# A minibinder against a Sphingopyxis HigA antitoxin

A phenylalanine on a helix near the target's C-terminus stood out in this site, with hydrophobic binder side chains gathered around its ring. The target was a HigA family addiction module antitoxin from Sphingopyxis, and the binder was a helical protein of 79 residues. Nothing was measured experimentally: all structures and binding effects were computational predictions.

Target sequence: MSSEAEVESVGTVLRKHILEMGGVKQDELASALGVSRLSVNELLNDKRAVTAPMALRLGHVLGTTPDLWLNLQRDVDLAAARKRFGAEIAALAILRQPQTQEQVIAPFEELFAEADET

Starting binder: MKEVLKKFDKDALEIIKDYVSKKISKIQLKLIHIAFKLQDKDMSEEKRKEYKEMRKKLNKEEKKLQKVLEYTKEEIRAQ

Structure prediction before any mutation:
Amino acid sequence: MSSEAEVESVGTVLRKHILEMGGVKQDELASALGVSRLSVNELLNDKRAVTAPMALRLGHVLGTTPDLWLNLQRDVDLAAARKRFGAEIAALAILRQPQTQEQVIAPFEELFAEADET
Amino acid sequence: MKEVLKKFDKDALEIIKDYVSKKISKIQLKLIHIAFKLQDKDMSEEKRKEYKEMRKKLNKEEKKLQKVLEYTKEEIRAQ
Repeated sequence: MSSEAEVESVGTVLRKHILEMGGVKQDELASALGVSRLSVNELLNDKRAVTAPMALRLGHVLGTTPDLWLNLQRDVDLAAARKRFGAEIAALAILRQPQTQEQVIAPFEELFAEADET
Repeated sequence: MKEVLKKFDKDALEIIKDYVSKKISKIQLKLIHIAFKLQDKDMSEEKRKEYKEMRKKLNKEEKKLQKVLEYTKEEIRAQ
């Protein structure tokens, strides 16, 4: 459907990596996070969005930065919005021409590689 | 590294921030996978050593990228 459709939700990551591969039960995750079993169930089924407080809890418990969880949620939200409103957004006037990732990332990677070669 | 980031304006730094953050996320998902693989009691010693070496390399790469992310955020605030 969309070229950006390979977006994993928070629930998918938690179910695959924590429950299935890690053998962690929902009760154990809820206890570790300090939240209700219902809250964990809602996270696993993508019925509850990840907020900053929850991202902080997840990062602490699972040994990640909170950004991992917030980035997953943001990407899911953006993908859904593009699917739902894409044609409408494409019809809007452009007031400022943005820099592209190509204009920024390639030069950044070249300079970063040079600095990293210590 | 901070000097590299000063060559970019605020709009470019926001793009760099997102790019680096996503690279970190990919590494962290691999680390989660490795952590749970290492809990497998039936894993051979050879495979276990292989996972431990992968974990060491990924931790080192993540630490470097986390520094880059910190410096990028600092530069955005400074500009």

That phenylalanine, target Phe108, formed a hydrophobic patch with Val104, Ile105, Leu111 and Phe112. The binder's second helix ran from there past target Arg74 and Asn71 to His17 and Met21. Each candidate carried mutations in the binder and was compared with the baseline, the best design up to that point.

## The two ends of the interface

The first candidate combined Ile32 to His with His33 to Ile, and its predicted binding was judged worse than the baseline's. Ile32 had rested on target Thr64, and His33 on target Met21. The candidate had no reliable pose, so its contacts could not explain the result, and neither mutation could be singled out.

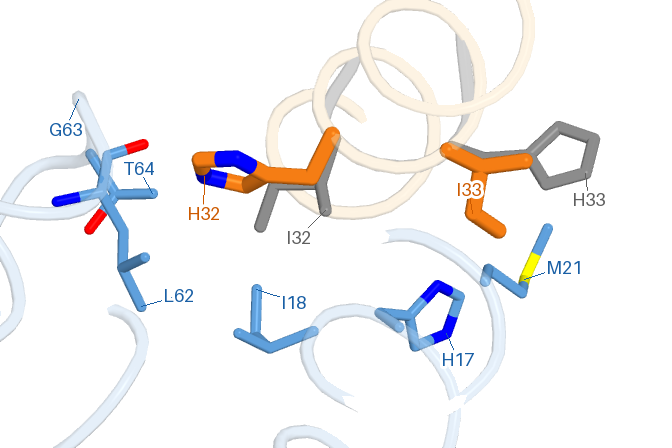
Ile32 to His and His33 to Ile, laid onto the earlier design's pose near target His17, Met21 and Thr64, with old side chains gray, new ones orange and target residues blue. Throughout, dashed lines are the polar contacts of just the one model drawn; the description keeps to bonds found in a majority of the models.

The model suggested that Phe8 to Val left affinity about where it was. From a binder loop, the ring had covered target Val104, Pro107, Phe108 and Leu111, whereas valine reached only Phe108. The contacts did not explain why this loss cost so little, and the baseline was retained.

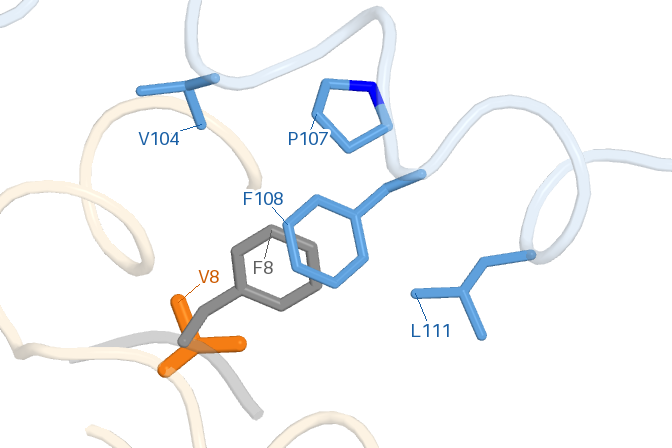
Phe8 to Val beside target Val104, Pro107, Phe108 and Leu111.

Asp11 to Glu together with Gln28 to Glu would, on this prediction, make binding stronger. Glu11, a methylene longer than aspartate, kept the salt bridge to target Arg96 and also lay against target Gln99, hydrogen bonding to its side chain and backbone. Farther along the second helix, Glu28 preserved the contact with target Thr64 and the hydrogen bond to Thr65, while adding packing on Thr65 and a bond to its backbone. Either improved fit to a target loop could have helped. Both mutations entered the baseline.

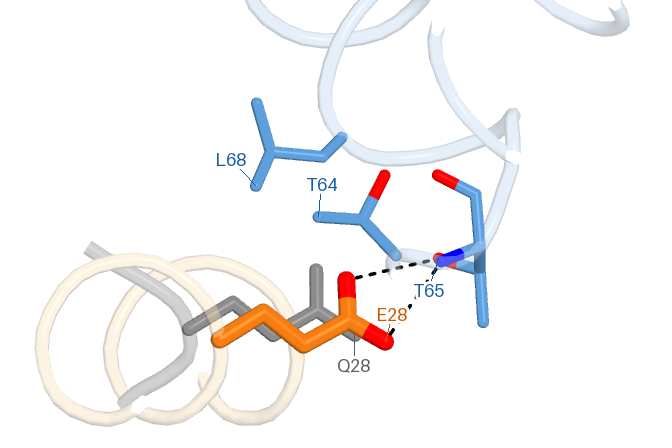
Gln28 to Glu beside target Thr64, Thr65 and Leu68.

Leu65 to Trp, in the third helix, made for an essentially unchanged binder in the model. Leucine had touched target Phe112, and the larger indole reached Phe108 too. Binder Val68 lost its own contact with Phe108, so the packing may simply have been redistributed. Leucine stayed.

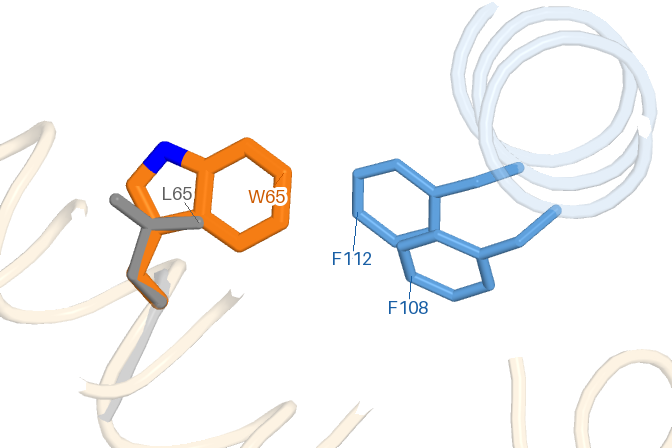
Leu65 to Trp beside target Phe108 and Phe112.

## Along the second helix

Relative to the baseline, Ile16 to Gly with Tyr19 to Lys seemed, in the prediction, to disfavor complex formation. Ile16 had sat against target Val104 and Phe108, which glycine hardly reached. Tyr19 had covered target Ile105, Phe108 and Glu109 and hydrogen bonded to Glu109; lysine retained only Ile105. Thinner hydrophobic cover was a plausible cause, and glycine can also destabilize a helix. The pair was discarded.

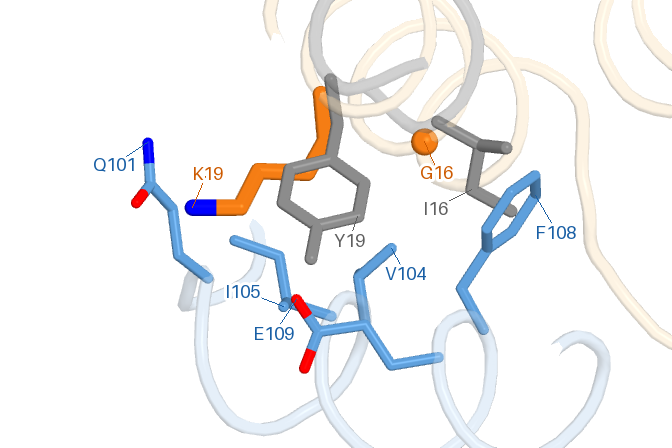
Tyr19 to Lys and Ile16 to Gly beside target Val104, Ile105, Phe108 and Glu109.

A candidate carrying Glu11 to Asp and Lys22 to Arg was judged equivalent to the baseline in predicted binding. Asp11 kept target Arg96 but let go of Gln99. Arg22, like lysine, formed a salt bridge with target Asp75 while lying near the positive Arg74. Unless the mutations offset each other, Glu11's extra contacts were dispensable. Neither change was adopted.

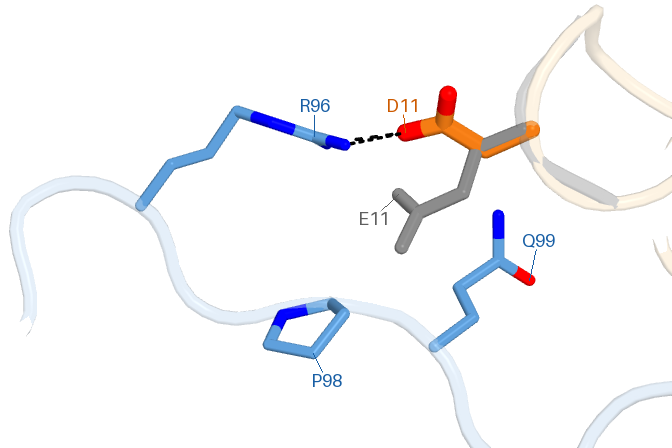
Glu11 to Asp beside target Arg96, Pro98 and Gln99.

With Ile16 to Phe and Phe36 to Val, the modelled affinity was lower than before. Phe16 touched target Phe108 and Phe112 but left Val104, and the neighboring binder residues Ile15 and Tyr19 lost some packing. Phe36 had spread over target Ile18, Gly22 and Val24, whereas valine met Met21 and Gly22. Crowding at one position or underfilling at the other could have been responsible, and the baseline stood.

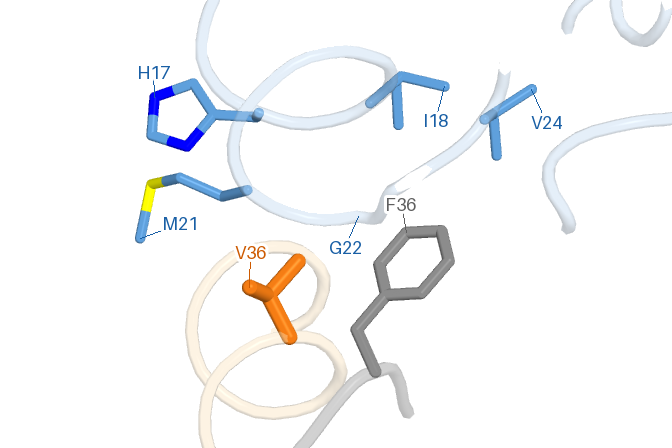
Phe36 to Val beside target Ile18, Met21, Gly22 and Val24.

Ala12 to Met with Asp18 to Glu was predicted to make binding weaker. Methionine kept alanine's contact with target Val104 and extended to Gln99, which lost a hydrogen bond to binder Glu11. Glu18 maintained the salt bridge to target Arg74 but came close to the negative Asp75. Either longer side chain may have overreached, and neither was kept.

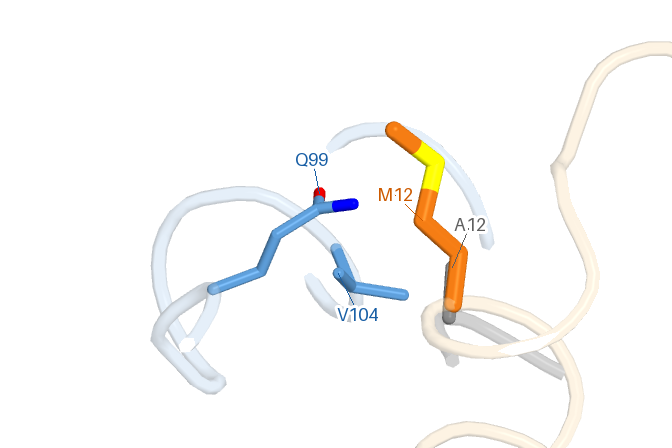
Ala12 to Met beside target Gln99 and Val104.

Ser21 to Asp with Lys73 to Trp made for a worse binder by computation. Serine's hydrogen bond to target Asn71 gave way to a carboxylate near target Asp67, and the salt bridge from binder Lys22 to target Asp75 disappeared. In the third helix, Lys73 had only grazed Asp67, and tryptophan found no stable partner. Charge repulsion at position 21 was the likelier cause, though it was not isolated. The candidate was set aside.

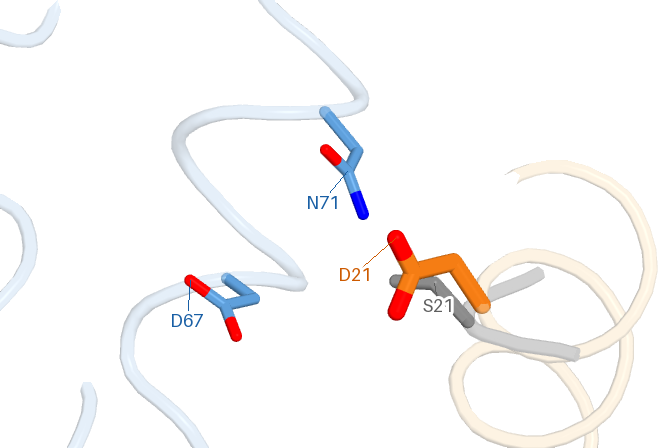
Ser21 to Asp beside target Asp67 and Asn71.

Tyr19 to Phe with Lys64 to Gly appeared to leave predicted complex formation unaffected. Phe19 still lay on target Ile105 and Glu109, without the hydrogen bond or the Phe108 contact. Gly64, in the third helix, gave up packing on target Phe112 and Asp116 and the salt bridge to Asp116. These polar bonds may have been worth little because water competes for exposed partners. The baseline did not change.

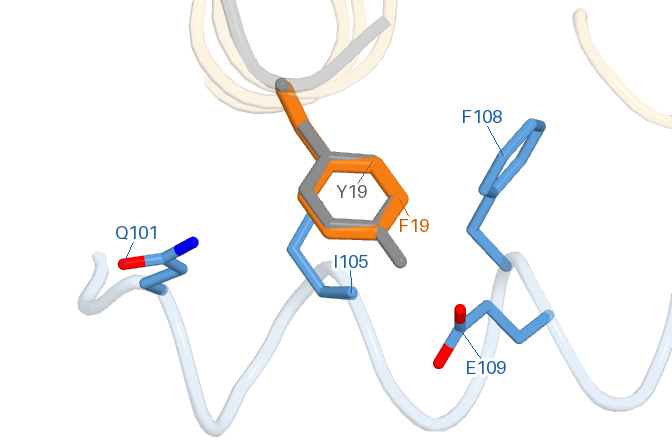
Tyr19 to Phe beside target Ile105, Phe108 and Glu109.

## The target's first and last helices

The His33 to Asp candidate was compared with the baseline, and its computed binding was judged better. Aspartate retained histidine's packing on target Met21 and added a hydrogen bond to target His17. A carboxylate is a good acceptor for an imidazole NH, which probably explained the gain. This mutation, made alone, was carried forward.

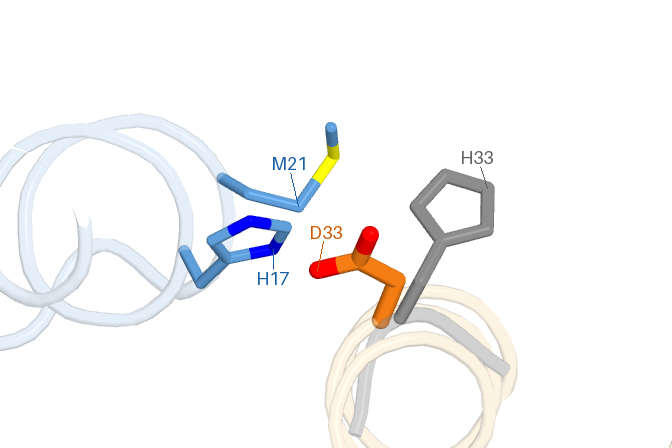
His33 to Asp beside target His17 and Met21.

The model suggested that Phe8 to Trp kept affinity at about the same level. The indole covered target Pro107, Phe108 and Leu111 but missed Val104, while binder Val68 replaced binder Leu5 against Phe108. Together with the valine result, this implied a position tolerant of hydrophobic side chains of very different sizes. Phenylalanine remained.

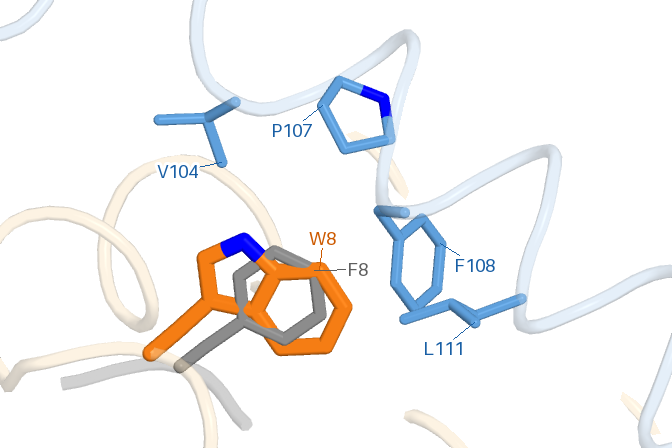
Phe8 to Trp beside target Val104, Pro107, Phe108 and Leu111.

## The polar middle and the margins

On this prediction, Lys22 to Arg with Ser25 to Asp would strengthen binding. Arg22 kept the bridge to target Asp75, still near Arg74, and now lay against target Asn71. Asp25 preserved serine's packing on target Leu68 and its hydrogen bond to Asn71, and added a bond to the Leu68 backbone. Arginine had brought no net gain in its earlier pairing, so aspartate or the combination may have mattered. Both joined the baseline.

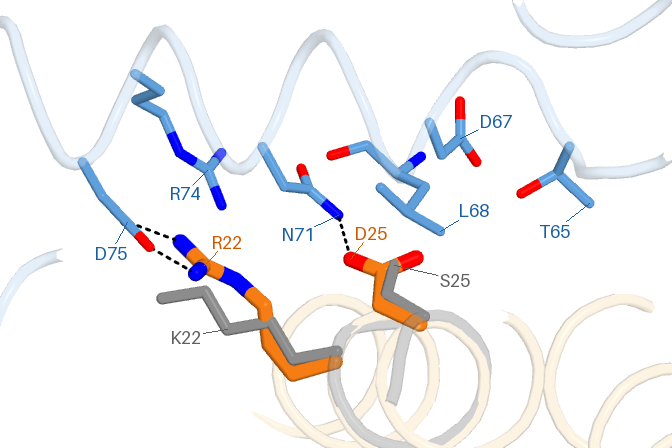
Ser25 to Asp and Lys22 to Arg beside target Leu68, Asn71, Arg74 and Asp75.

Asp9 to Glu with Asp18 to Ile made for a poorer predicted binder. In the loop before the second helix, Glu9 lost aspartate's hydrogen bond to target Gln99. Ile18 could not form the salt bridge with target Arg74 and scarcely touched it. New contacts elsewhere, including a bond from the binder's Ala12 backbone to Gln99, apparently did not compensate. Both aspartates stayed.

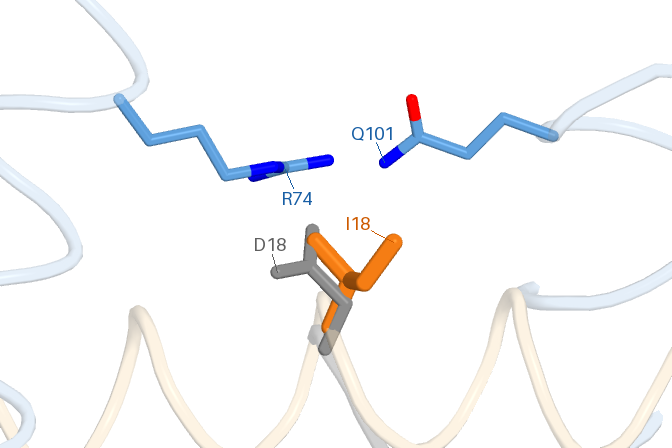
Asp18 to Ile beside target Arg74 and Gln101.

Asp25 to Gly with Gln66 to Leu seemed to favor complex formation in the model. Glycine gave up the hydrogen bonds to target Leu68 and Asn71 and only brushed Leu68. In the third helix, Leu66 was as marginal to target Thr65 as glutamine had been. Binder Ser21 gained packing on target Asp67 and binder Leu29 on target Val13, while binder Ile32 left target Thr64. Removing a carboxylate near Asp67 may have let the helix settle, but the contacts offered no firm explanation. The pair became part of the baseline.

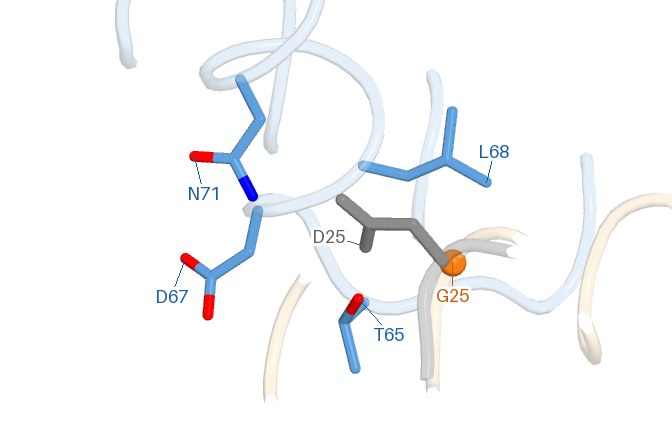
Asp25 to Gly beside target Asp67, Leu68 and Asn71.

The Glu28 to Gln candidate was judged equivalent to the baseline in predicted binding. The amide lost packing on target Thr65 but kept the Thr64 contact and the hydrogen bonds to Thr65's side chain and backbone. Hydrogen bonding here evidently did not require a charge. Glutamate was retained.

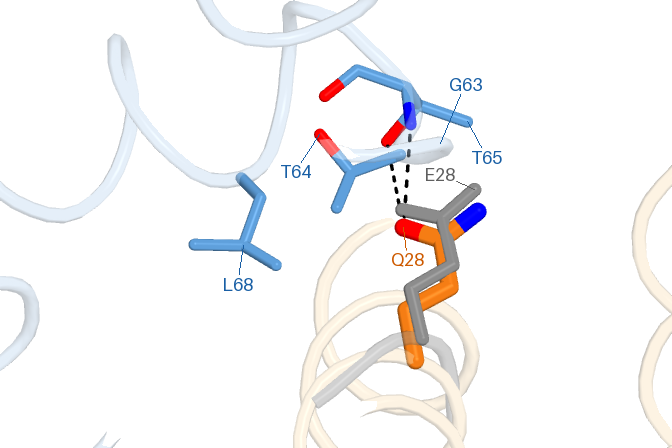
Glu28 to Gln beside target Thr64 and Thr65.

Val4 to Tyr, in the first helix, left the modelled affinity much where it was. Tyrosine kept valine's contact with target Leu111 and extended to Ala115, and the binder's third helix gained some packing. Extra surface at this margin seemed to offer little, and valine stayed.

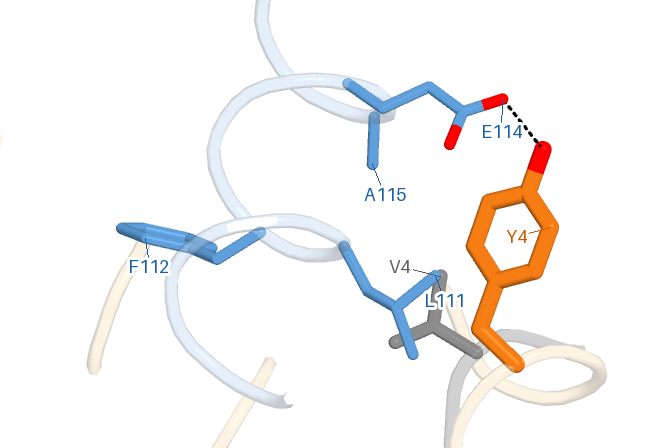
Val4 to Tyr beside target Leu111, Phe112 and Ala115.

## What the target wanted from a binder

The best design differed from the start by Asp11 to Glu, Lys22 to Arg, Ser25 to Gly, Gln28 to Glu, His33 to Asp and Gln66 to Leu. Its predicted binding was far better, and its interface was modelled with confidence.

Final binder: MKEVLKKFDKEALEIIKDYVSRKIGKIELKLIDIAFKLQDKDMSEEKRKEYKEMRKKLNKEEKKLLKVLEYTKEEIRAQ

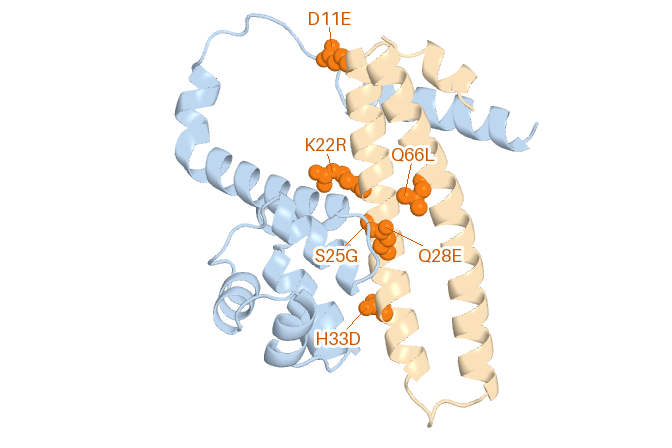
The whole final complex, with the target pale blue, the binder pale orange and side chains that differ from the start shown as orange spheres.

The predictions favored hydrophobic cover over target Val104, Ile105 and Phe108, supplied by binder Ile15, Ile16, Val20 and an aromatic residue at 19. At the other end, they favored keeping binder Leu29, Ile32 and Phe36 against the target's first helix. Aspartate at 33, facing target His17, was the only mutation shown to help on its own.

Among the binder's polar positions, the favored arrangement had an acid at 11 for target Arg96, short aspartates at 9 and 18 for target Gln99 and Arg74, serine at 21 for target Asn71, and a basic residue at 22 for target Asp75. Glutamate or glutamine at 28 suited target Thr65. Position 25 needed no side chain, at least alongside Leu66.

Larger aromatic residues at binder positions 4, 8 and 65 brought no predicted gain. The predictions argued against an acid at 21, glycine or phenylalanine at 16, lysine at 19, valine at 36, methionine at 12, replacing Asp9 or Asp18, and swapping residues 32 and 33 of the starting binder. Each of those warnings came from paired mutations, so the individual responsibility remained uncertain.